Scientist: The target is a geranylgeranyl reductase family protein from Actinomycetes: MALGAGAQPLEGARAVDVERDGDRVTGVVFRRPDESTATVRCDRLVVADGARSPLGRVLGREWHRDTAYGVAARGYIASGRSDDEWISSHLELRGEDGELLSGYGWVFPLGDGEVNVGVGTLATERRPADVRLRSLLDLYADLRRDEWQFDGAVRAPASALLPMGGAVSGVAGRNWALIGDAAGCVNPLNGEGIDYGLETGRSVVELLGTDDWTGAWPAVLRRHYGEAFSIARRLAGLLTVPRLLPAAGPVGMRSRALMTVALRVMGNLVTEADRDVVARAWRLAGRLSVRLDHRAPFS

The starting minibinder has 84 residues: MARGFFALDIQVRPRRRGDRLVVQVRILNPRIRRFFTRELRERFIRRNRRSLIQLARYALFGSRRGRRILRRGRIRSVEIEFVD

Co-folded model of the target and the binder:
Amino acid sequence: MALGAGAQPLEGARAVDVERDGDRVTGVVFRRPDESTATVRCDRLVVADGARSPLGRVLGREWHRDTAYGVAARGYIASGRSDDEWISSHLELRGEDGELLSGYGWVFPLGDGEVNVGVGTLATERRPADVRLRSLLDLYADLRRDEWQFDGAVRAPASALLPMGGAVSGVAGRNWALIGDAAGCVNPLNGEGIDYGLETGRSVVELLGTDDWTGAWPAVLRRHYGEAFSIARRLAGLLTVPRLLPAAGPVGMRSRALMTVALRVMGNLVTEADRDVVARAWRLAGRLSVRLDHRAPFS
Amino acid sequence: MARGFFALDIQVRPRRRGDRLVVQVRILNPRIRRFFTRELRERFIRRNRRSLIQLARYALFGSRRGRRILRRGRIRSVEIEFVD
Repeated sequence: MALGAGAQPLEGARAVDVERDGDRVTGVVFRRPDESTATVRCDRLVVADGARSPLGRVLGREWHRDTAYGVAARGYIASGRSDDEWISSHLELRGEDGELLSGYGWVFPLGDGEVNVGVGTLATERRPADVRLRSLLDLYADLRRDEWQFDGAVRAPASALLPMGGAVSGVAGRNWALIGDAAGCVNPLNGEGIDYGLETGRSVVELLGTDDWTGAWPAVLRRHYGEAFSIARRLAGLLTVPRLLPAAGPVGMRSRALMTVALRVMGNLVTEADRDVVARAWRLAGRLSVRLDHRAPFS
Repeated sequence: MARGFFALDIQVRPRRRGDRLVVQVRILNPRIRRFFTRELRERFIRRNRRSLIQLARYALFGSRRGRRILRRGRIRSVEIEFVD
């Protein structure tokens, strides 16, 4: 859509700063591949630069870690199955002491002798997983070594922290807004964000005719996502408690009714059109949860 | 990229059938798979369509096999299906 509508790409350039006149952004500073810089002037700025959101940080985005957030690490490893057709994920991520963590690992065949291997888990301020993330990646690769015919060590590891459930503030100014992952629009229960990125990209366009986005954009985000993100963050935090999943999981697996509820909630499959008791309870829980938040989503 | 629905022990792969791209989804854990009735599968596809297509695109552009699939001609539609 964008190129077909006349959009002009600036490929290879990285947004590193903004220029301002008072409270308005007037331009974006880009660093080119040859390390030179250029400024592109703008009347409006929409930032979609991902979870780390370097430009969002320049603009004043603040991430608040008092609710659950995602942590992930990935790398590359030699594999005899590098031409496998399946992209795979595996539940049962375990820590150094064998404890079950809420999270999963993945193997993404790349061809040419390598795969992308990674792990993702939930963390809180009290239980921060990011200090052990490299060890978790190596443990996961060892768990999958025979199955995936891994050879050698994981190379070029990289990690990322993922704000979730709208646990960010500073998502807009007079003429600029953060969308998608940059705004923390990520479901805390499953880490999904692609649909929120597209939805927020559509929603923010409706503000183009207004003069000041500072309050309007967070209000739109809270209206669409605030209640659902609030309750999902609380549940995600519970999932980081080490003994909860081992104690409750076997019991829940015996009940078809409980597993159906869990799959609907954890998969974000409850819709606004659903009228059953589970859907009504989930929506009520969200309304109550946001009133109990120390810091509501996008605040 | 390994976000969202991957917490379900799943596999995903793109396959080409004529001018259609079929994104196949498989639930690996049989104890979880038996709860995926036809209705739940349909809800899963509707909720995750964009994420599943994006994952398939990464697989297609990131592998030699995937790039061959793309070179066979124009793809006119994308379908998503569960397989066992």

Where does it sit?

Colleague: Its first strand pairs with target Ile87 and Ser89, while its helices meet target Phe108, Ile194 and the Met253 to Leu263 stretch. All structures and binding outcomes here are computed, not measured.

Scientist: Each round builds on the best design so far. What about Phe6Tyr, Ile10Tyr and Arg57Tyr in the binder?

Colleague: Phe6 touches target Tyr104 and, like Ile10, hydrogen-bonds to Ser89; Arg57 has no steady partner. Predicted affinity decreases. Tyr6 trades both partners for target Leu245, possibly loosening its loop.

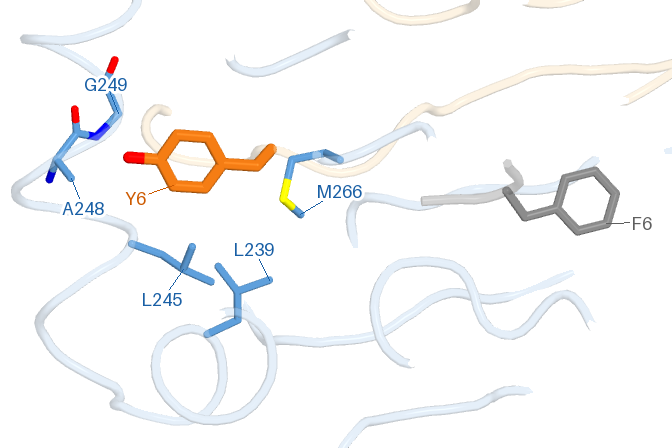
Phe6Tyr is overlaid on the new pose near target Leu245, with the old side chain gray, the new orange and target residues blue. In every panel, a dashed line is a polar contact in that particular model; the text goes by what most predictions agree on, which may be fewer bonds.

Scientist: And Ala7Gly with Ile10Tyr?

Colleague: Ala7 grazes target Leu91 and Tyr104; Ile10 pairs with Ser89. These replacements are expected to hurt. Tyr10 adds packing against Ser89, but glycine may make the loop too flexible.

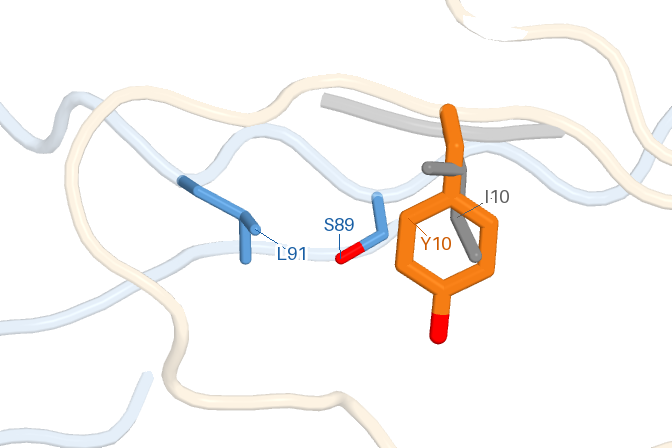
Ile10Tyr is shown beside target Ser89 and Leu91.

Scientist: Leu8Ile and Phe36Met?

Colleague: Leu8 brushes target Leu263, and Phe36 rests against it. The design is predicted to bind worse. Both contacts persist, but binder Leu40 leaves target Leu263 and Leu269 for Arg264, perhaps sacrificing hydrophobic burial.

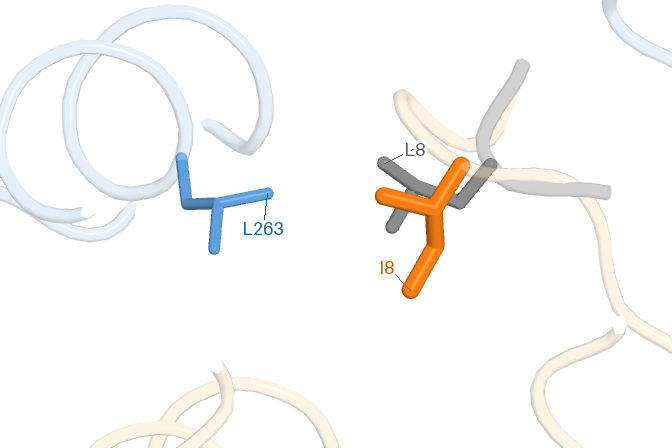
Leu8Ile appears beside target Leu263.

Scientist: What about Gly4Arg and Ile10Val?

Colleague: Gly4 and Ile10 make backbone hydrogen bonds with target Asn190 and Ser89, respectively. Predicted affinity is about the same, so the start stays. Arg4 loses its bond and nears the like-charged target Arg144; new packing of binder Ile32 against target Met253 may compensate.

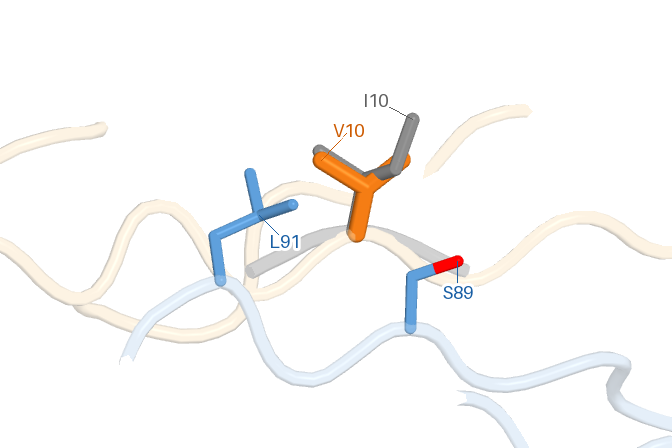
Ile10Val is drawn with target Ser89 and Leu91.

Scientist: Ala2Pro and Arg31Glu?

Colleague: Ala2 skims target Tyr104; Arg31 lies against Met253. Predicted affinity increases, and both replacements carry forward. Pro2 makes a backbone hydrogen bond to Tyr104 and meets target Trp106 and Phe108, while Glu31 keeps Met253. Proline's rigid ring plausibly suits this aromatic patch, though either replacement could contribute.

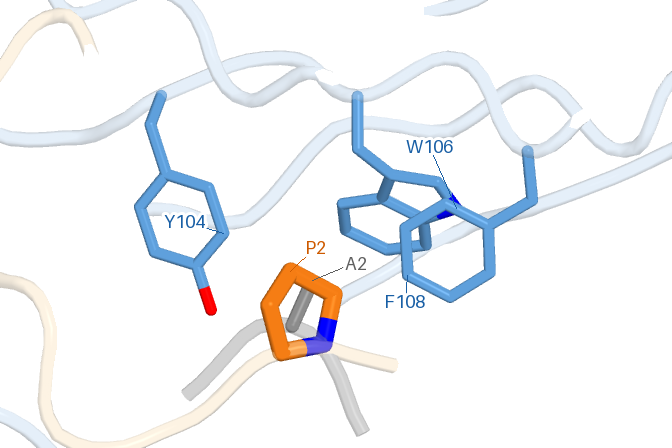
Ala2Pro is shown with target Tyr104, Trp106 and Phe108.

Scientist: How do Val12Tyr, Arg13Phe and Phe35Ile fare?

Colleague: Val12 pairs with target Ile87, Arg13 touches Trp86 and forms a salt bridge with Glu85, and Phe35 covers Arg256, Met259 and Leu263. Predicted affinity decreases sharply. The new residues keep those neighbours, but uncharged Phe13 cannot form the salt bridge, a likely contributor.

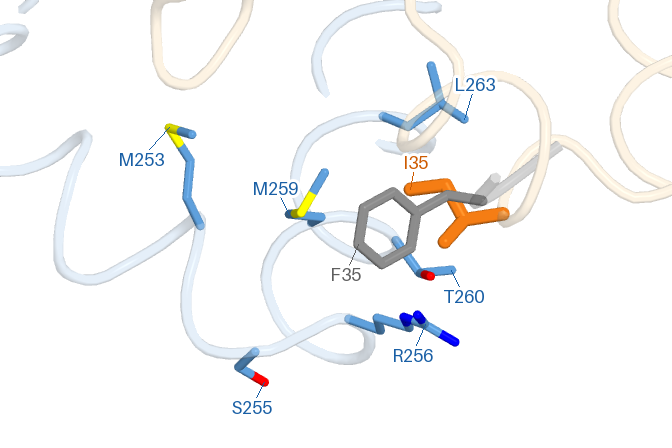
Phe35Ile appears near target Arg256, Met259 and Leu263.

Scientist: Pro2Arg and Ser63Gly?

Colleague: Pro2 occupies the target's aromatic patch; Ser63 lightly touches target Leu110. The pair is predicted to impair binding. The pose shifts, Arg2 finds no steady partner, and binder Arg3 loses its salt bridge to target Asp181, suggesting a loosened N-terminus.

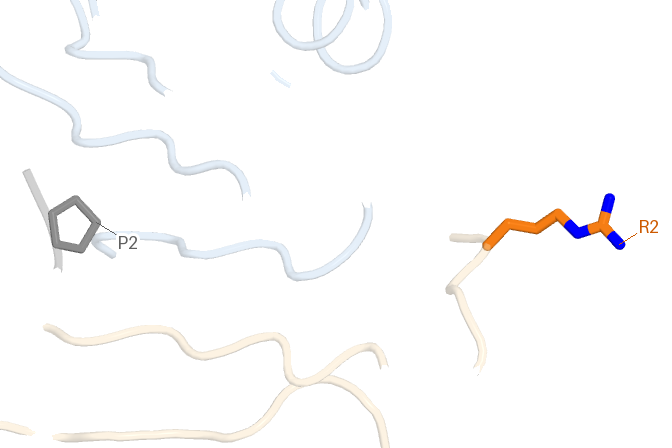
Pro2Arg is overlaid on the new pose, with no target residue close enough to draw.

Scientist: Val12Trp, Gln24Asp and Phe35Val?

Colleague: Val12 pairs with target Ile87, Gln24 grazes Trp86, and Phe35 covers Arg256, Met259 and Leu263. This is predicted to bind better, becoming the best design so far. Trp12 adds packing against Ile87 and Asp24 against Trp86, while Val35 releases Leu263. Closer contact around the target's strand may help, though no replacement is isolated.

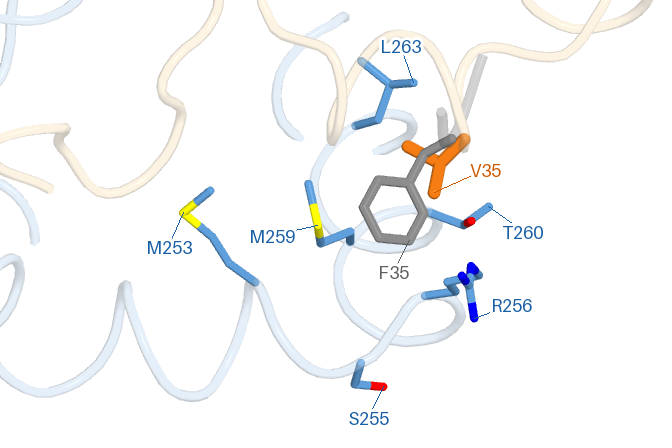
Phe35Val appears near target Arg256, Met259 and Leu263.

Scientist: And Glu31Arg with Ser63Gly?

Colleague: Glu31 rests on target Met253, Ser63 on Leu110. Predicted affinity decreases. Arg31 keeps Met253, but Gly63 only skims Leu110, and binder Arg65 loses its salt bridge to target Glu85. Either loss might matter.

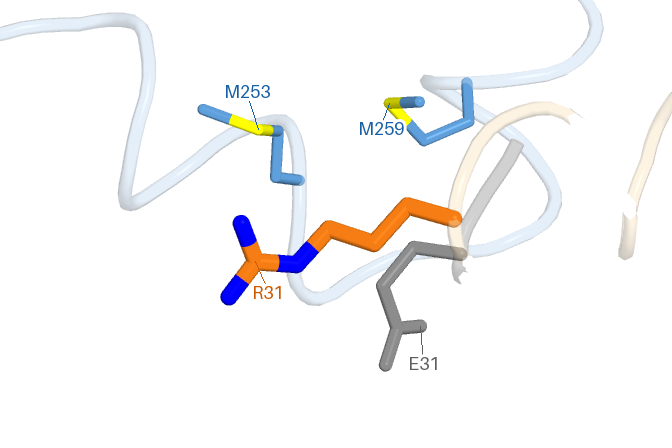
Glu31Arg is drawn beside target Met253 and Met259.

Scientist: Phe5Arg and Ser63Pro?

Colleague: Phe5 has no steady partner; Ser63 touches target Leu110. Together the replacements are expected to hurt. Neither new residue holds a contact, the pose shifts, and binder Glu31 leaves target Met253. Proline may distort the loop.

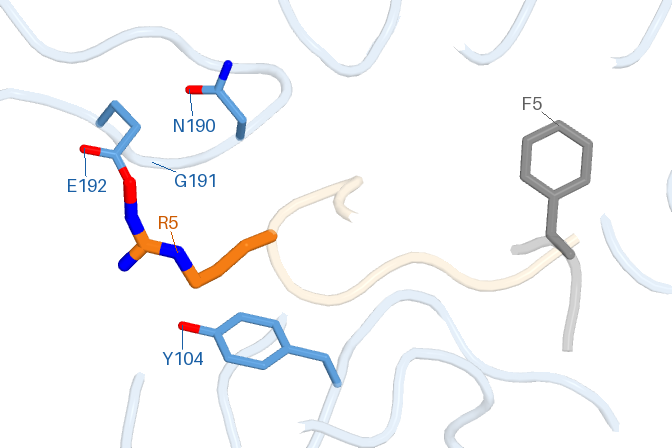
Phe5Arg is overlaid on the new pose near target Tyr104 and Glu192.

Scientist: What about Asn48His and Gly62Glu?

Colleague: Asn48 lacks a steady contact, and Gly62 brushes target Leu110. The pair is predicted to improve binding and is kept. His48 hydrogen-bonds to target Gly267's backbone, Glu62 meets target Phe108, and binder Phe5 settles against target Ile87, Trp106 and Phe108. The larger side chains probably span gaps.

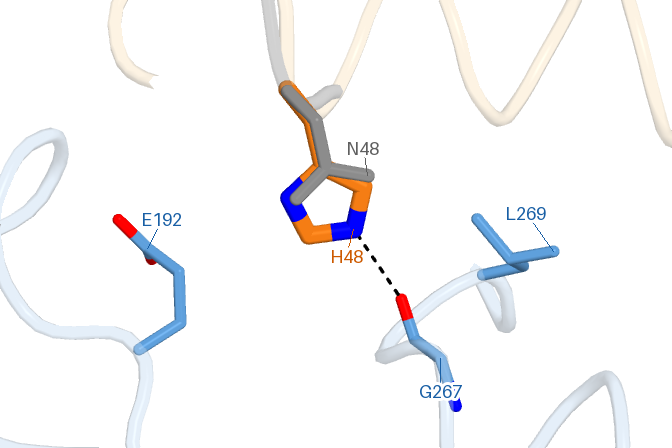
Asn48His is shown with target Glu192, Gly267 and Leu269.

Scientist: Leu8Ile and Trp12Ile?

Colleague: Leu8 grazes target Ser89 through Leu91; Trp12 pairs with and leans on Ile87. The design is predicted to bind worse. Ile12 retains both interactions, but binder Ala59 and Glu62 leave target Phe108, suggesting an indirect cost.

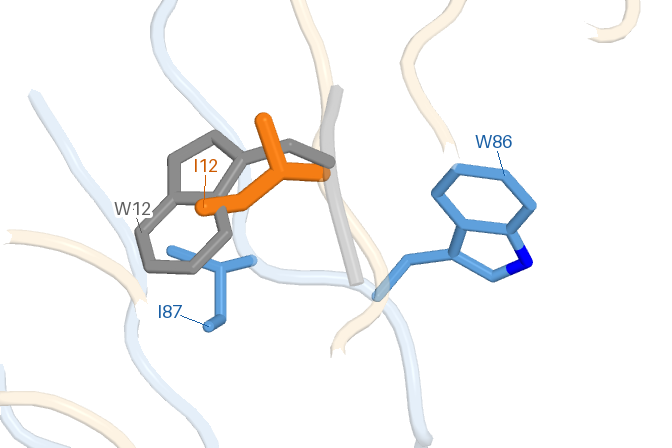
Trp12Ile appears beside target Trp86 and Ile87.

Scientist: Ile10Tyr, Trp12Ile and Asn29Asp?

Colleague: Ile10 and Trp12 pair with target Ser89 and Ile87; Asn29 skims Met253. Predicted affinity hardly changes, and nothing is kept. Tyr10 adds packing against Ser89, perhaps offsetting binder Glu62's lost contact with target Phe108.

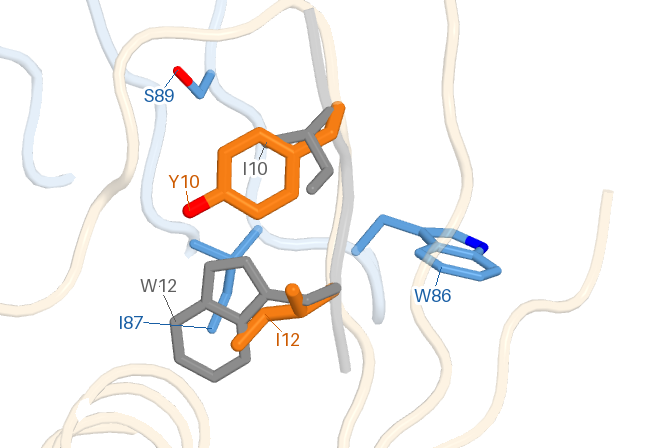
Trp12Ile and Ile10Tyr are drawn with target Trp86, Ile87 and Ser89.

Scientist: How about Arg3Pro, Phe6Tyr and Trp12Ile?

Colleague: Arg3 touches target Leu162 and bridges to Asp181, Phe6 hydrogen-bonds to Ser89, and Trp12 holds Ile87. This is predicted to bind far worse. Tyr6 gains packing, but Pro3 merely grazes target Ile194, and binder Phe5 leaves the aromatic patch. The N-terminal loop may be unfavorably reshaped.

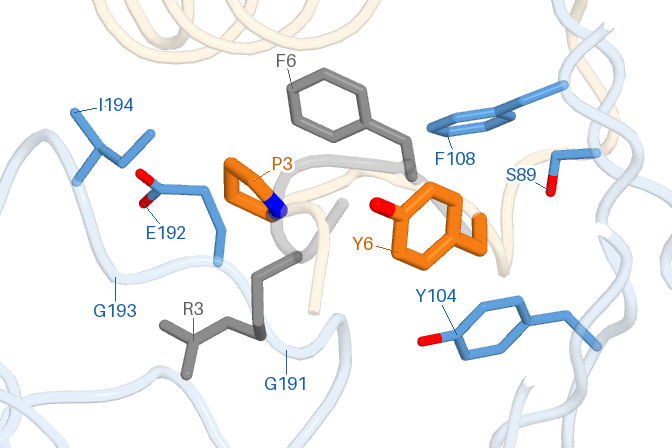
Arg3Pro and Phe6Tyr are shown with target Ser89, Tyr104 and Ile194.

Scientist: Arg3Val, Glu31Phe and Val35Ile?

Colleague: Arg3 engages target Leu162 and Asp181, Glu31 touches Met253, and Val35 meets Arg256 and Met259. Predicted affinity stays about level, so none is kept. The Asp181 bridge and binder Phe5's aromatic packing vanish again, but new contacts may compensate: Val3's backbone bonds to target Tyr104, Phe31 reaches Met259, and Ile35 reaches Leu263.

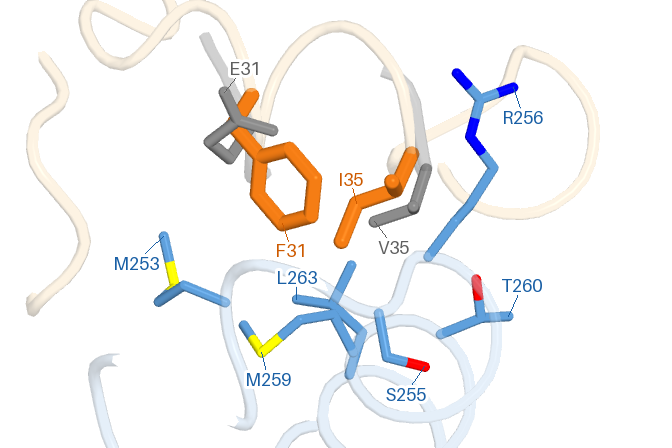
Val35Ile and Glu31Phe appear near target Met253, Met259 and Leu263.

Scientist: Which design is best overall?

Colleague: The one carrying Ala2Pro, Val12Trp, Gln24Asp, Arg31Glu, Phe35Val, Asn48His and Gly62Glu. Its interface is confidently modelled, and it is predicted to bind far better than the start: MPRGFFALDIQWRPRRRGDRLVVDVRILNPEIRRVFTRELRERFIRRHRRSLIQLARYALFESRRGRRILRRGRIRSVEIEFVD

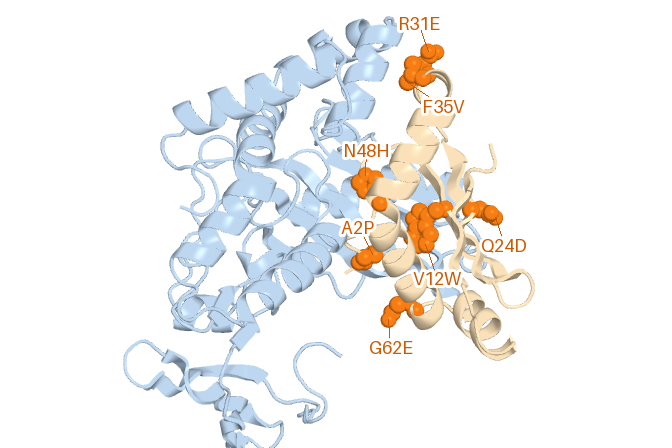
The whole complex shows the target pale blue, the binder pale orange and the replaced side chains as orange spheres.

Scientist: What does this target want from a binder?

Colleague: The predictions favor backbone pairing from binder positions 10 and 12 to target Ser89 and Ile87, with tryptophan at 12 and arginines at 13 and 65 facing target Glu85. They favor covering target Trp106 and Phe108 with nonpolar rings at binder positions 2 and 5 and a side chain with reach at 62. Along the target's helix, a small hydrophobic residue suffices at binder position 35, while a hydrogen-bond donor at 48 suits target Gly267.

They disfavor combinations that remove binder Pro2 or Arg13, or introduce Tyr6, Ile8, or glycine or proline at 63. Because every round bundles replacements, these individual preferences remain inferences.